The target is the archaeal DNA repair and recombination protein RadB.

Target sequence: MDTRIGTGSDLFDELLAGGYEKDVITTVYGPAGSGKTNLCLMLMAAFSGKKTIVFIDTEGSFSLERLKQITPDYEAVMSKSIFFKPTNFEEQKEIFSKLKEVVEENIGLVILDSVAMLYRLEMGKSKDVYNVNKELGIQLSYLSEIARKKNIPVVVTNQVYSDFDNKDKVRMVGGDLLKYSSKCLIELQKVNGARTAILKKHRSLPDGKQIFFKIINEGIKKVEEKN

Starting nanobody, numbered sequentially rather than by an antibody scheme: ELQLVESGGGLVQAGGSLTVSCAASGSTFSDYNVGWSRQAPGKERELVAEISKRGNTKYADTVKGRFTISRDNAKNTLYLQMNSLKPEDTAMYYCAADREAGWDLGGYGYWGQGTQVTVSG

Predicted starting complex, target first:
């Protein structure tokens, strides 16, 4: 039984013992420029099934030109992809109301880049933070249900902020809600022109395993540990 | 689950003082970073003050020197002492908590319903 799909990178496949798990949410979090959107595009390019890719782009970071650099098969990728580009948290909520209909159309992969950006903005504007938090929880519950019910991977990206007591440590936007909704957590870091990916949570793999990489035109490539 | 209930809001004259409190229940309060935010009518919410589980504090520039955050882990209570109050401090004040929260509104997963502070000029 094949419980994983490839990430589009041999290096990330090694980190994850074959790739992203199909029946859970995987969260990839890190600062801007750490490679979050690149990993999403690499996954799209690597997705080999005939089923539909759902890509929810809150960041405005999707670039057809970047996808062309990653794969010569970009036309095929685009032809099986459905894009949503919400500009506020209410539009993101409406998309989740529509996911039931889209899931019935034989969906094979869901990508949300990023899950908490519009939530973070809404927290600043809303008079009712209880309902904003509740709504994010409902959306994460839908993602978990879709992943399990359809046995498909769900990959979300997330923003970070600095830890209160240790400025070298980062925390996810959404706090405990995101932390407990995802069964796999991958932290991306930027270090002197290179990137690190650290496995922070997984159902079957020990935490703390890490890899080092650079972003290149064709995706990413392995680098040795910084010394 | 952690529950947060604010109290102590009210009407106060400019230049006056007021302390608001936040009672925590349903979980181990000492495991949490906690803080206060506020939202004035028609304005975006802003973080006002935070105190970590280790006791380190941070304040918004607009309240430094006037507001003091403190916590009493034995009583499961968070406090905000507000001195030299200005009409601009009029807002709904919210208590917030998370085990891994920092100076970011999106980092808090637990919130109270708020207590109104009105500063008359």
């Amino acid at each position: 039984m094949d419980t994983r799909i490839g990430t589009g990178s041999d290096l990330f496949d090694e980190l994850l013992a074959g790739g992203y798990e199909k029946d859970v949410i995987t969260t990839v979090y890190g600062p801007a420029g750490s490679g979050k959107t690149n990993l999403c595009l690499m996954l799209m390019a690597a997705f080999s099934g005939k089923k539909t890719i759902v890509f929810i782009d809150t960041e405005g970071s999707f670039s057809l030109e970047r996808l062309k650099q990653i794969t010569p098969d970009y036309e095929a990728v685009m032809s099986k992809s459905i894009f949503f580009k919400p500009t506020n948290f209410e539009e993101q909520k409406e998309i989740f109301s529509k996911l039931k209909e889209v899931v019935e159309e034989n969906i094979g992969l869901v990508i949300l880049d990023s899950v908490a950006m519009l939530y973070r903005l809404e927290m600043g504007k809303s008079k009712d933070v209880y309902n904003v938090n509740k709504e994010l929880g409902i959306q994460l519950s839908y993602l978990s249900e879709i992943a399990r019910k359809k046995n498909i991977p769900v990959v979300v990206t997330n923003q970070v902020y600095s830890d209160f007591d240790n400025k070298d440590k980062v925390r996810m936007v959404g706090g405990d809600l995101l932390k407990y909704s995802s069964k796999c957590l991958i932290e991306l870091q930027k270090v002197n022109g290179a990137r690190t990916a650290i496995l922070k949570k997984h159902r079957s793999l020990p935490d703390g395993k890490q890899i080092f990489f650079k972003i290149i035109n064709e995706g990413i490539k392995k680098v040795e540990e910084k010394n | 689950e952690l529950q947060l209930v604010e109290s102590g809001g009210g009407l106060v004259q400019a230049g006056g003082s007021l302390t608001v409190s936040c009672a925590a229940s349903g979980s181990t309060f000492s495991d949490y970073n906690v803080g206060w935010s506020r939202q004035a009518p028609g304005k975006e919410r802003e973080l006002v003050a935070e105190i970590s589980k280790r006791g380190n504090t941070k304040y918004a520039d607009t309240v430094k020197g006037r507001f003091t955050i403190s916590r009493d882990n034995a009583k499961n209570t968070l406090y905000l002492q507000m001195n030299s109050l200005k009409p601009e401090d009029t807002a709904m004040y919210y208590c917030a908590a998370d085990r891994e929260a920092g100076w970011d509104l999106g980092g808090y997963g637990y919130w109270g319903q708020g207590t109104q502070v009105t500063v008359s000029g």

Nothing here has been assayed: all structures and effects on binding are a model's predictions.

## Step 1: Position 104

We begin in the binder's CDR3, with Asp104 to Ile. The aspartate forms a salt bridge with RadB's Arg120 and rests against its Tyr161. With this mutation, the binder's predicted hold loosens sharply.

The model can no longer place the binder reliably. Isoleucine cannot pair with arginine's positive charge, so the lost bridge is the likely cause. The starting design remains our parent, the one we build on.

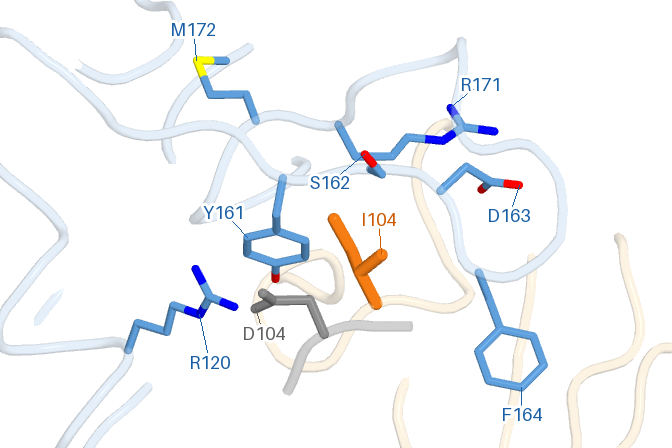
Asp104 to Ile near RadB's Arg120 and Tyr161, with the old side chain gray, the new one orange and target residues blue. Throughout, dashed lines are the polar contacts of just the one model drawn; some don't hold up in repeat predictions, and the text doesn't count them.

## Step 2: Positions 98, 101 and 109

Next come Asp98 to Gly, Ala101 to Gly and Gly109 to Leu, all in CDR3. Asp98 sits near RadB's similarly charged Asp176, Ala101 grazes its Tyr161 and Phe164, and Gly109's backbone hydrogen-bonds to its Asn133. When these are applied, binding should strengthen, so this becomes the parent.

Leu109 keeps the backbone bond and packs against RadB's Asn133 and Leu177. Gly98 makes no lasting contact, and Gly101 stays marginal. Added packing and reduced repulsion may both help, although binder Arg99 loses its salt bridge to Asp176.

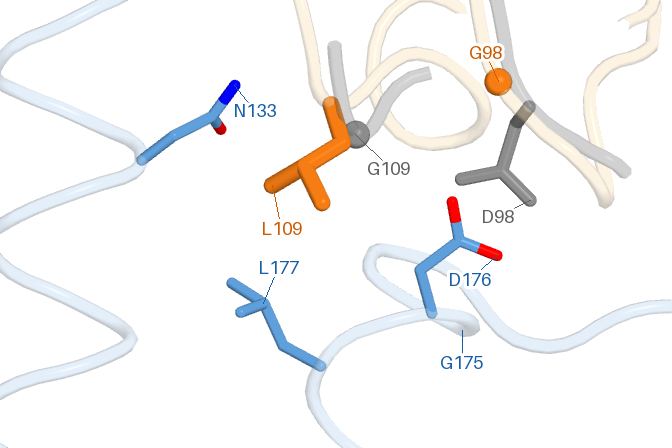
Gly109 to Leu and Asp98 to Gly, with RadB's Asn133, Asp176 and Leu177.

## Step 3: Positions 54, 98 and 104

Now take Arg54 to Gln in CDR2, with Gly98 to Pro and Asp104 to Asn. Arg54 pairs with RadB's Asp165 and Asp104 with its Arg120, while Gly98 has no regular partner. These substitutions greatly reduce predicted affinity.

No dependable complex emerges. Asparagine keeps aspartate's shape without its charge, which suggests the charge matters, but a stiffening proline or the lost arginine could also be responsible.

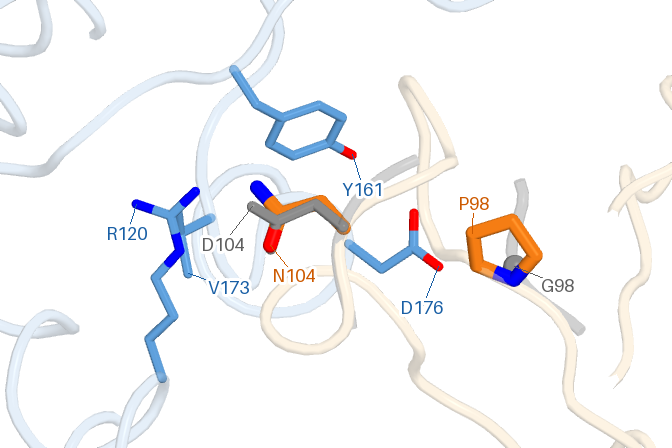
Asp104 to Asn and Gly98 to Pro, laid onto the parent's pose, near RadB's Arg120, Tyr161 and Asp176.

## Step 4: Position 102

Gly102 to Leu enlarges a CDR3 residue that only brushes RadB's Tyr161 and Phe164. This binder should bind less avidly than the parent.

The leucine does pack against RadB's Tyr161 and Arg171. But binder framework residues Gln39 and Arg45 lose contacts along the target's Gly124 to Ser126. Perhaps fitting the extra bulk shifts the whole nanobody.

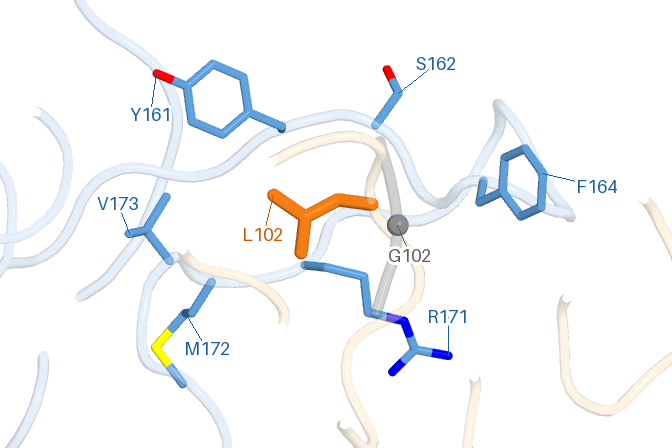
Gly102 to Leu, with RadB's Tyr161, Phe164 and Arg171.

## Step 5: Position 57

In CDR2, Thr57 to Val replaces a hydroxyl with a methyl, on a residue that skims RadB's Phe164. Our note on this one: predicted binding stays roughly put.

Valine touches Phe164 just as lightly, so the hydroxyl probably contributes little. We keep the parent.

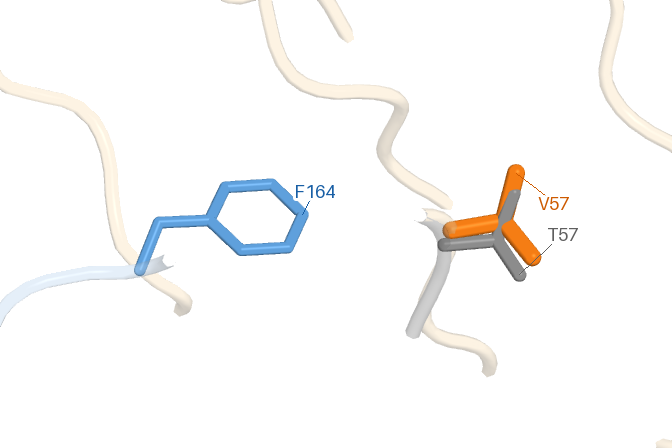
Thr57 to Val beside RadB's Phe164.

## Step 6: Positions 101, 104 and 105

Here we have Gly101 to Met, Asp104 to Ala and Leu105 to Tyr. Gly101 grazes RadB's Tyr161 and Phe164, Asp104 bridges to its Arg120, and Leu105 leans on its Met123. Per the model, binding moves steeply downward from the parent.

There is no trustworthy arrangement to inspect. Losing the salt bridge again is a plausible cause, though the two bulkier residues may add to it.

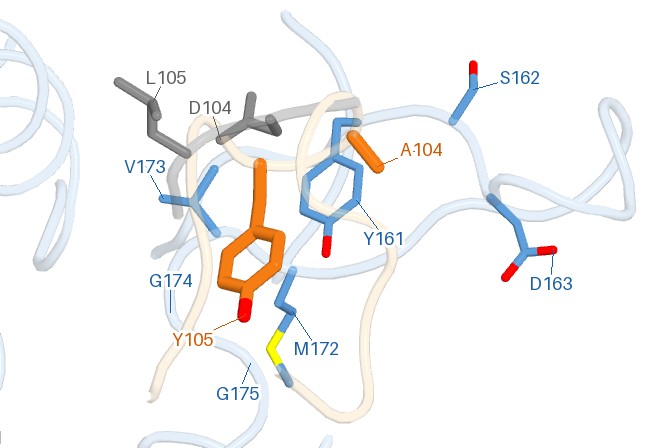
Leu105 to Tyr and Asp104 to Ala, laid onto the parent's pose, near RadB's Tyr161, Val173 and Gly174.

## Step 7: Position 106

Consider Gly106 to Tyr. This CDR3 glycine hydrogen-bonds to RadB's Gly174, backbone to backbone. With tyrosine there, the modelled hold loosens drastically.

The binder finds no convincing placement. Such a close approach between backbones probably leaves no room for an aromatic ring.

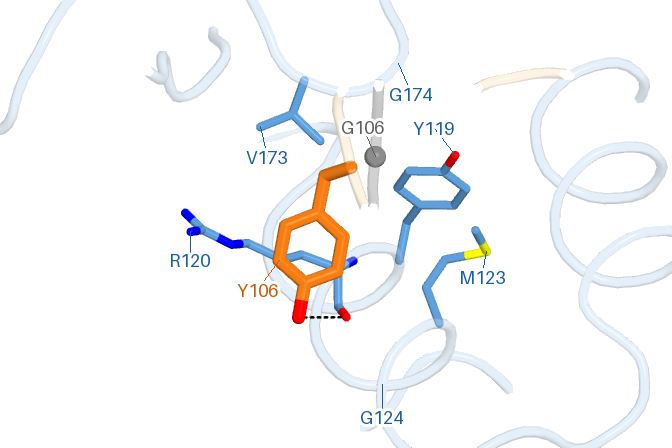
Gly106 to Tyr, with RadB's Tyr119, Arg120, Met123 and Gly174.

## Step 8: Position 103

Trp103 to Gly removes a large CDR3 side chain that has no consistent contact with RadB. When it is applied, binding should strengthen greatly, and we have a new parent.

Glycine has no steady partner either, but neighbouring Asp104 now packs against RadB's Arg120 as well as pairing with it. The contacts hardly explain so large a gain. Possibly a smaller, more flexible residue lets the loop settle better.

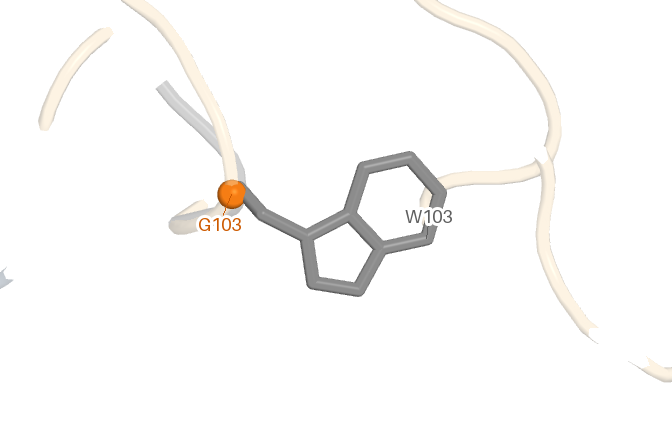
Trp103 to Gly, with no target residue close enough to draw.

## Step 9: Positions 100, 104 and 105

Next are Glu100 to Phe, Asp104 to Val and Leu105 to Arg. Glu100 forms salt bridges with RadB's Arg171 and Lys179, Asp104 pairs with its Arg120, and Leu105 lies against its Arg120 and Met123. These substitutions severely reduce computed affinity.

The model cannot settle on a complex. Removing two acids and adding a base likely suits these positive target residues poorly, though we cannot divide the blame.

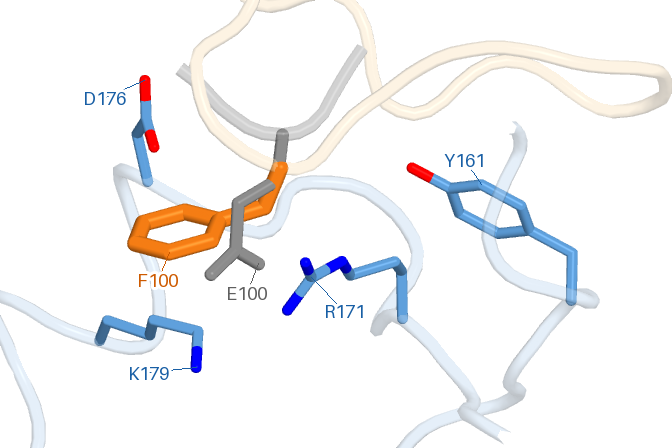
Glu100 to Phe, with RadB's Tyr161, Arg171 and Lys179.

## Step 10: Positions 56, 103 and 109

This step combines Asn56 to Ser, Gly103 to Trp and Leu109 to Asp. Asn56, in CDR2, hydrogen-bonds to RadB's Asp165, Gly103 has no stable contact, and Leu109 nestles against the target's Asn133, Asp176 and Leu177. This binder should bind far less avidly than the parent.

Ser56 keeps its bond. Asp109 gives up Asn133 and Leu177 and, despite bonding to Asp176's backbone, brings like charges together. Repulsion may hurt, and restoring tryptophan reverses a mutation that helped on its own.

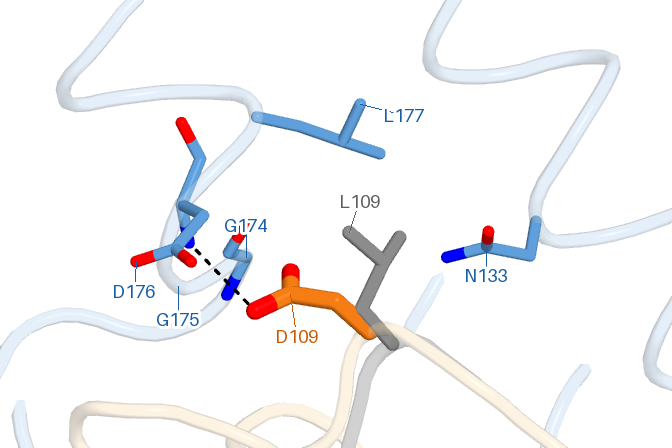
Leu109 to Asp, with RadB's Asn133, Asp176 and Leu177.

## Step 11: Positions 33, 57 and 100

Now we span all three CDRs: Asn33 to Val, Thr57 to Phe and Glu100 to Tyr. The first two residues skim RadB's Phe164, while Glu100 pairs with its Arg171 and Lys179. The note here: predicted binding goes down a long way.

Val33 packs against Phe164, and Phe57 stays peripheral. Tyr100 still reaches both basic residues and hydrogen-bonds to Lys179, but the salt bridges are gone. Neutral contacts probably cannot replace them, although this mutation is never tested alone.

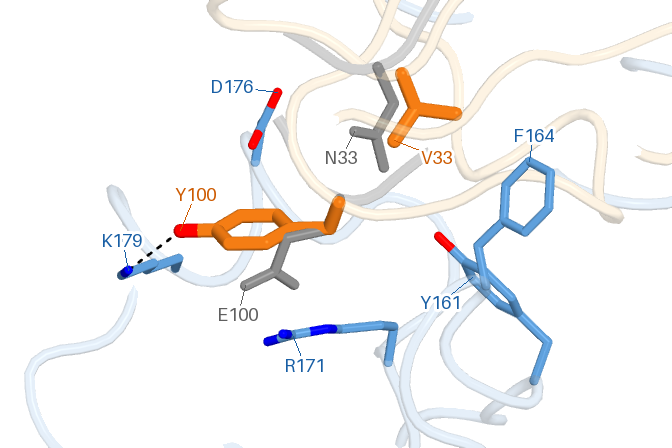
Glu100 to Tyr and Asn33 to Val, with RadB's Phe164, Arg171 and Lys179.

## Step 12: Positions 51, 106 and 107

Take Ile51 to Val in CDR2, with Gly106 to Tyr and Gly107 to Tyr. Ile51 lightly touches RadB's Phe164, Gly106 bonds to its Gly174, and Gly107 brushes its Tyr161. Per the model, binding falls far below the parent's.

No reliable placement is found. Tyrosine at 106 had this effect alone, so it is probably sufficient here.

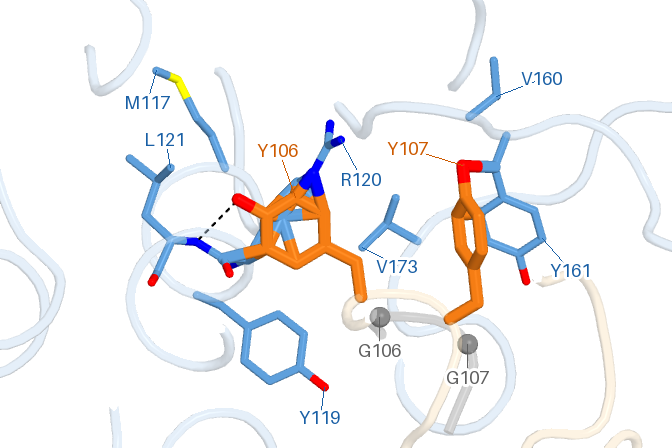
Gly106 to Tyr and Gly107 to Tyr, with RadB's Tyr119, Arg120 and Tyr161.

## Step 13: Positions 54, 56 and 109

Here Arg54 to Ser joins Asn56 to Ser and Leu109 to Asp. In this parent, Arg54 only just reaches RadB's Asp165, Asn56 bonds to it, and Leu109 rests on the target's Asn133, Asp176 and Leu177. With these mutations, the predicted hold loosens markedly.

Both serines hydrogen-bond to Asp165, while Asp109 loses packing and again sits by Asp176. With Gly103 retained, repulsion looks a likelier explanation, but both Asp109 variants also carry Ser56.

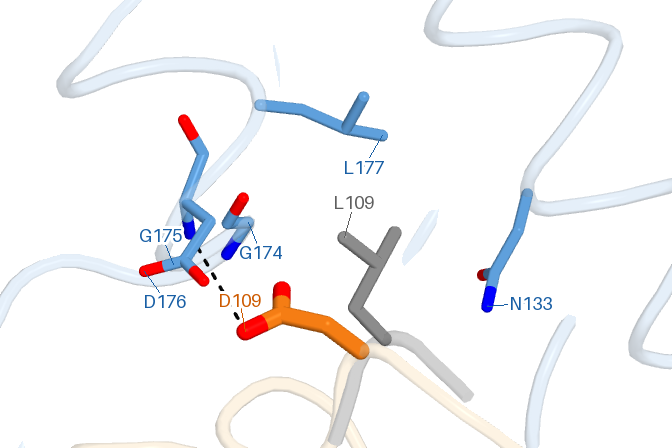
Leu109 to Asp beside RadB's Asn133 and Gly174 to Leu177.

## Step 14: Positions 58, 98 and 109

Now come Lys58 to Arg, Gly98 to Ser and Leu109 to Asn. Lys58, in CDR2, lies against RadB's Phe164, Gly98 grazes its Asp176, and Leu109 covers its Asn133, Asp176 and Leu177. When these are applied, binding should strengthen, making this the parent.

Arg58 stays on Phe164, and Ser98 hydrogen-bonds to Asp176. Asn109 bonds to RadB's Asn133 and the backbone of its Gly174 and Asp176, while still packing against Leu177. Neutral hydrogen-bond donors seem to suit this acidic patch, though no single mutation can take the credit.

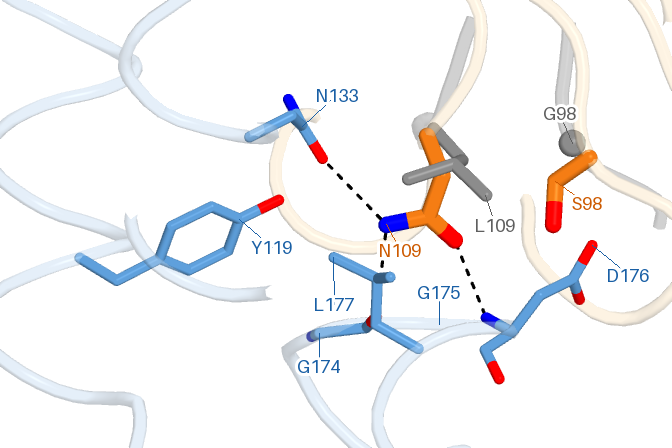
Leu109 to Asn and Gly98 to Ser, with RadB's Asn133, Gly174 and Asp176.

## Step 15: Positions 52, 98 and 104

Consider Ser52 to Met, Ser98 to Asn and Asp104 to Tyr. Ser52, in CDR2, touches RadB's Phe164 and bonds to its Asp165, Ser98 bonds to its Asp176, and Asp104 pairs with its Arg120. These substitutions greatly reduce expected affinity.

The model offers no credible complex, as with every replacement of Asp104. Enlarging the serines may also disrupt their hydrogen bonds.

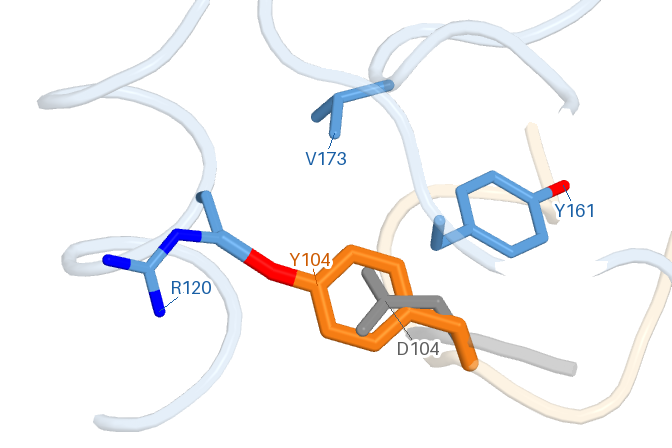
Asp104 to Tyr, with RadB's Arg120, Tyr161 and Val173.

## What RadB wants from a binder

The best design comes from step 14 and is predicted to bind far better than the start. It carries Lys58 to Arg, Asp98 to Ser, Ala101 to Gly, Trp103 to Gly and Gly109 to Asn.

Final sequence: ELQLVESGGGLVQAGGSLTVSCAASGSTFSDYNVGWSRQAPGKERELVAEISKRGNTRYADTVKGRFTISRDNAKNTLYLQMNSLKPEDTAMYYCAASREGGGDLGGYNYWGQGTQVTVSG

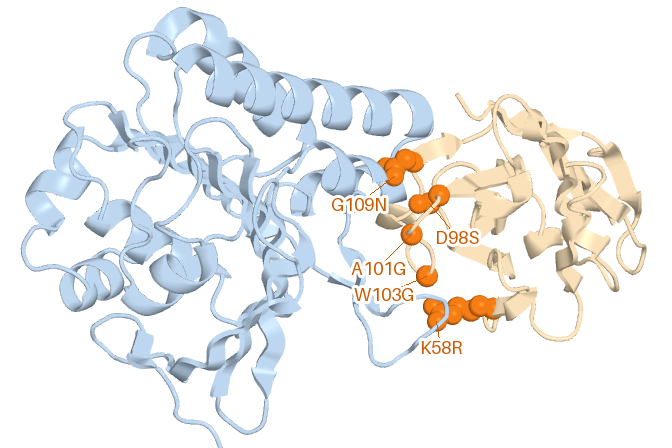
The final complex, with RadB pale blue, the binder pale orange and side chains that differ from the start as orange spheres.

The predictions favor acids facing RadB's basic residues: Asp104 against its Arg120 and, on less direct evidence, Glu100 against its Arg171 and Lys179. Near the target's Asp176 they favor neutral residues, with Ser98 and Asn109 in the best combination. They also favor glycine at binder positions 102, 103 and 106.

Around CDR3, the favored design keeps Glu50, Ser52 and Arg58 against RadB's Phe164, with polar Ser52 and Asn56 bonding to its Asp165. In the framework, Gln39 and Arg45 hydrogen-bond to the target's backbone from Met123 to Ser126, and aromatic Trp111 covers its Met123 and Val129.

The predictions argue against removing the salt-bridging acids, putting negative charge at binder positions 98 or 109, or loading those CDR3 glycines with bulky side chains, even when the bulk makes new contacts.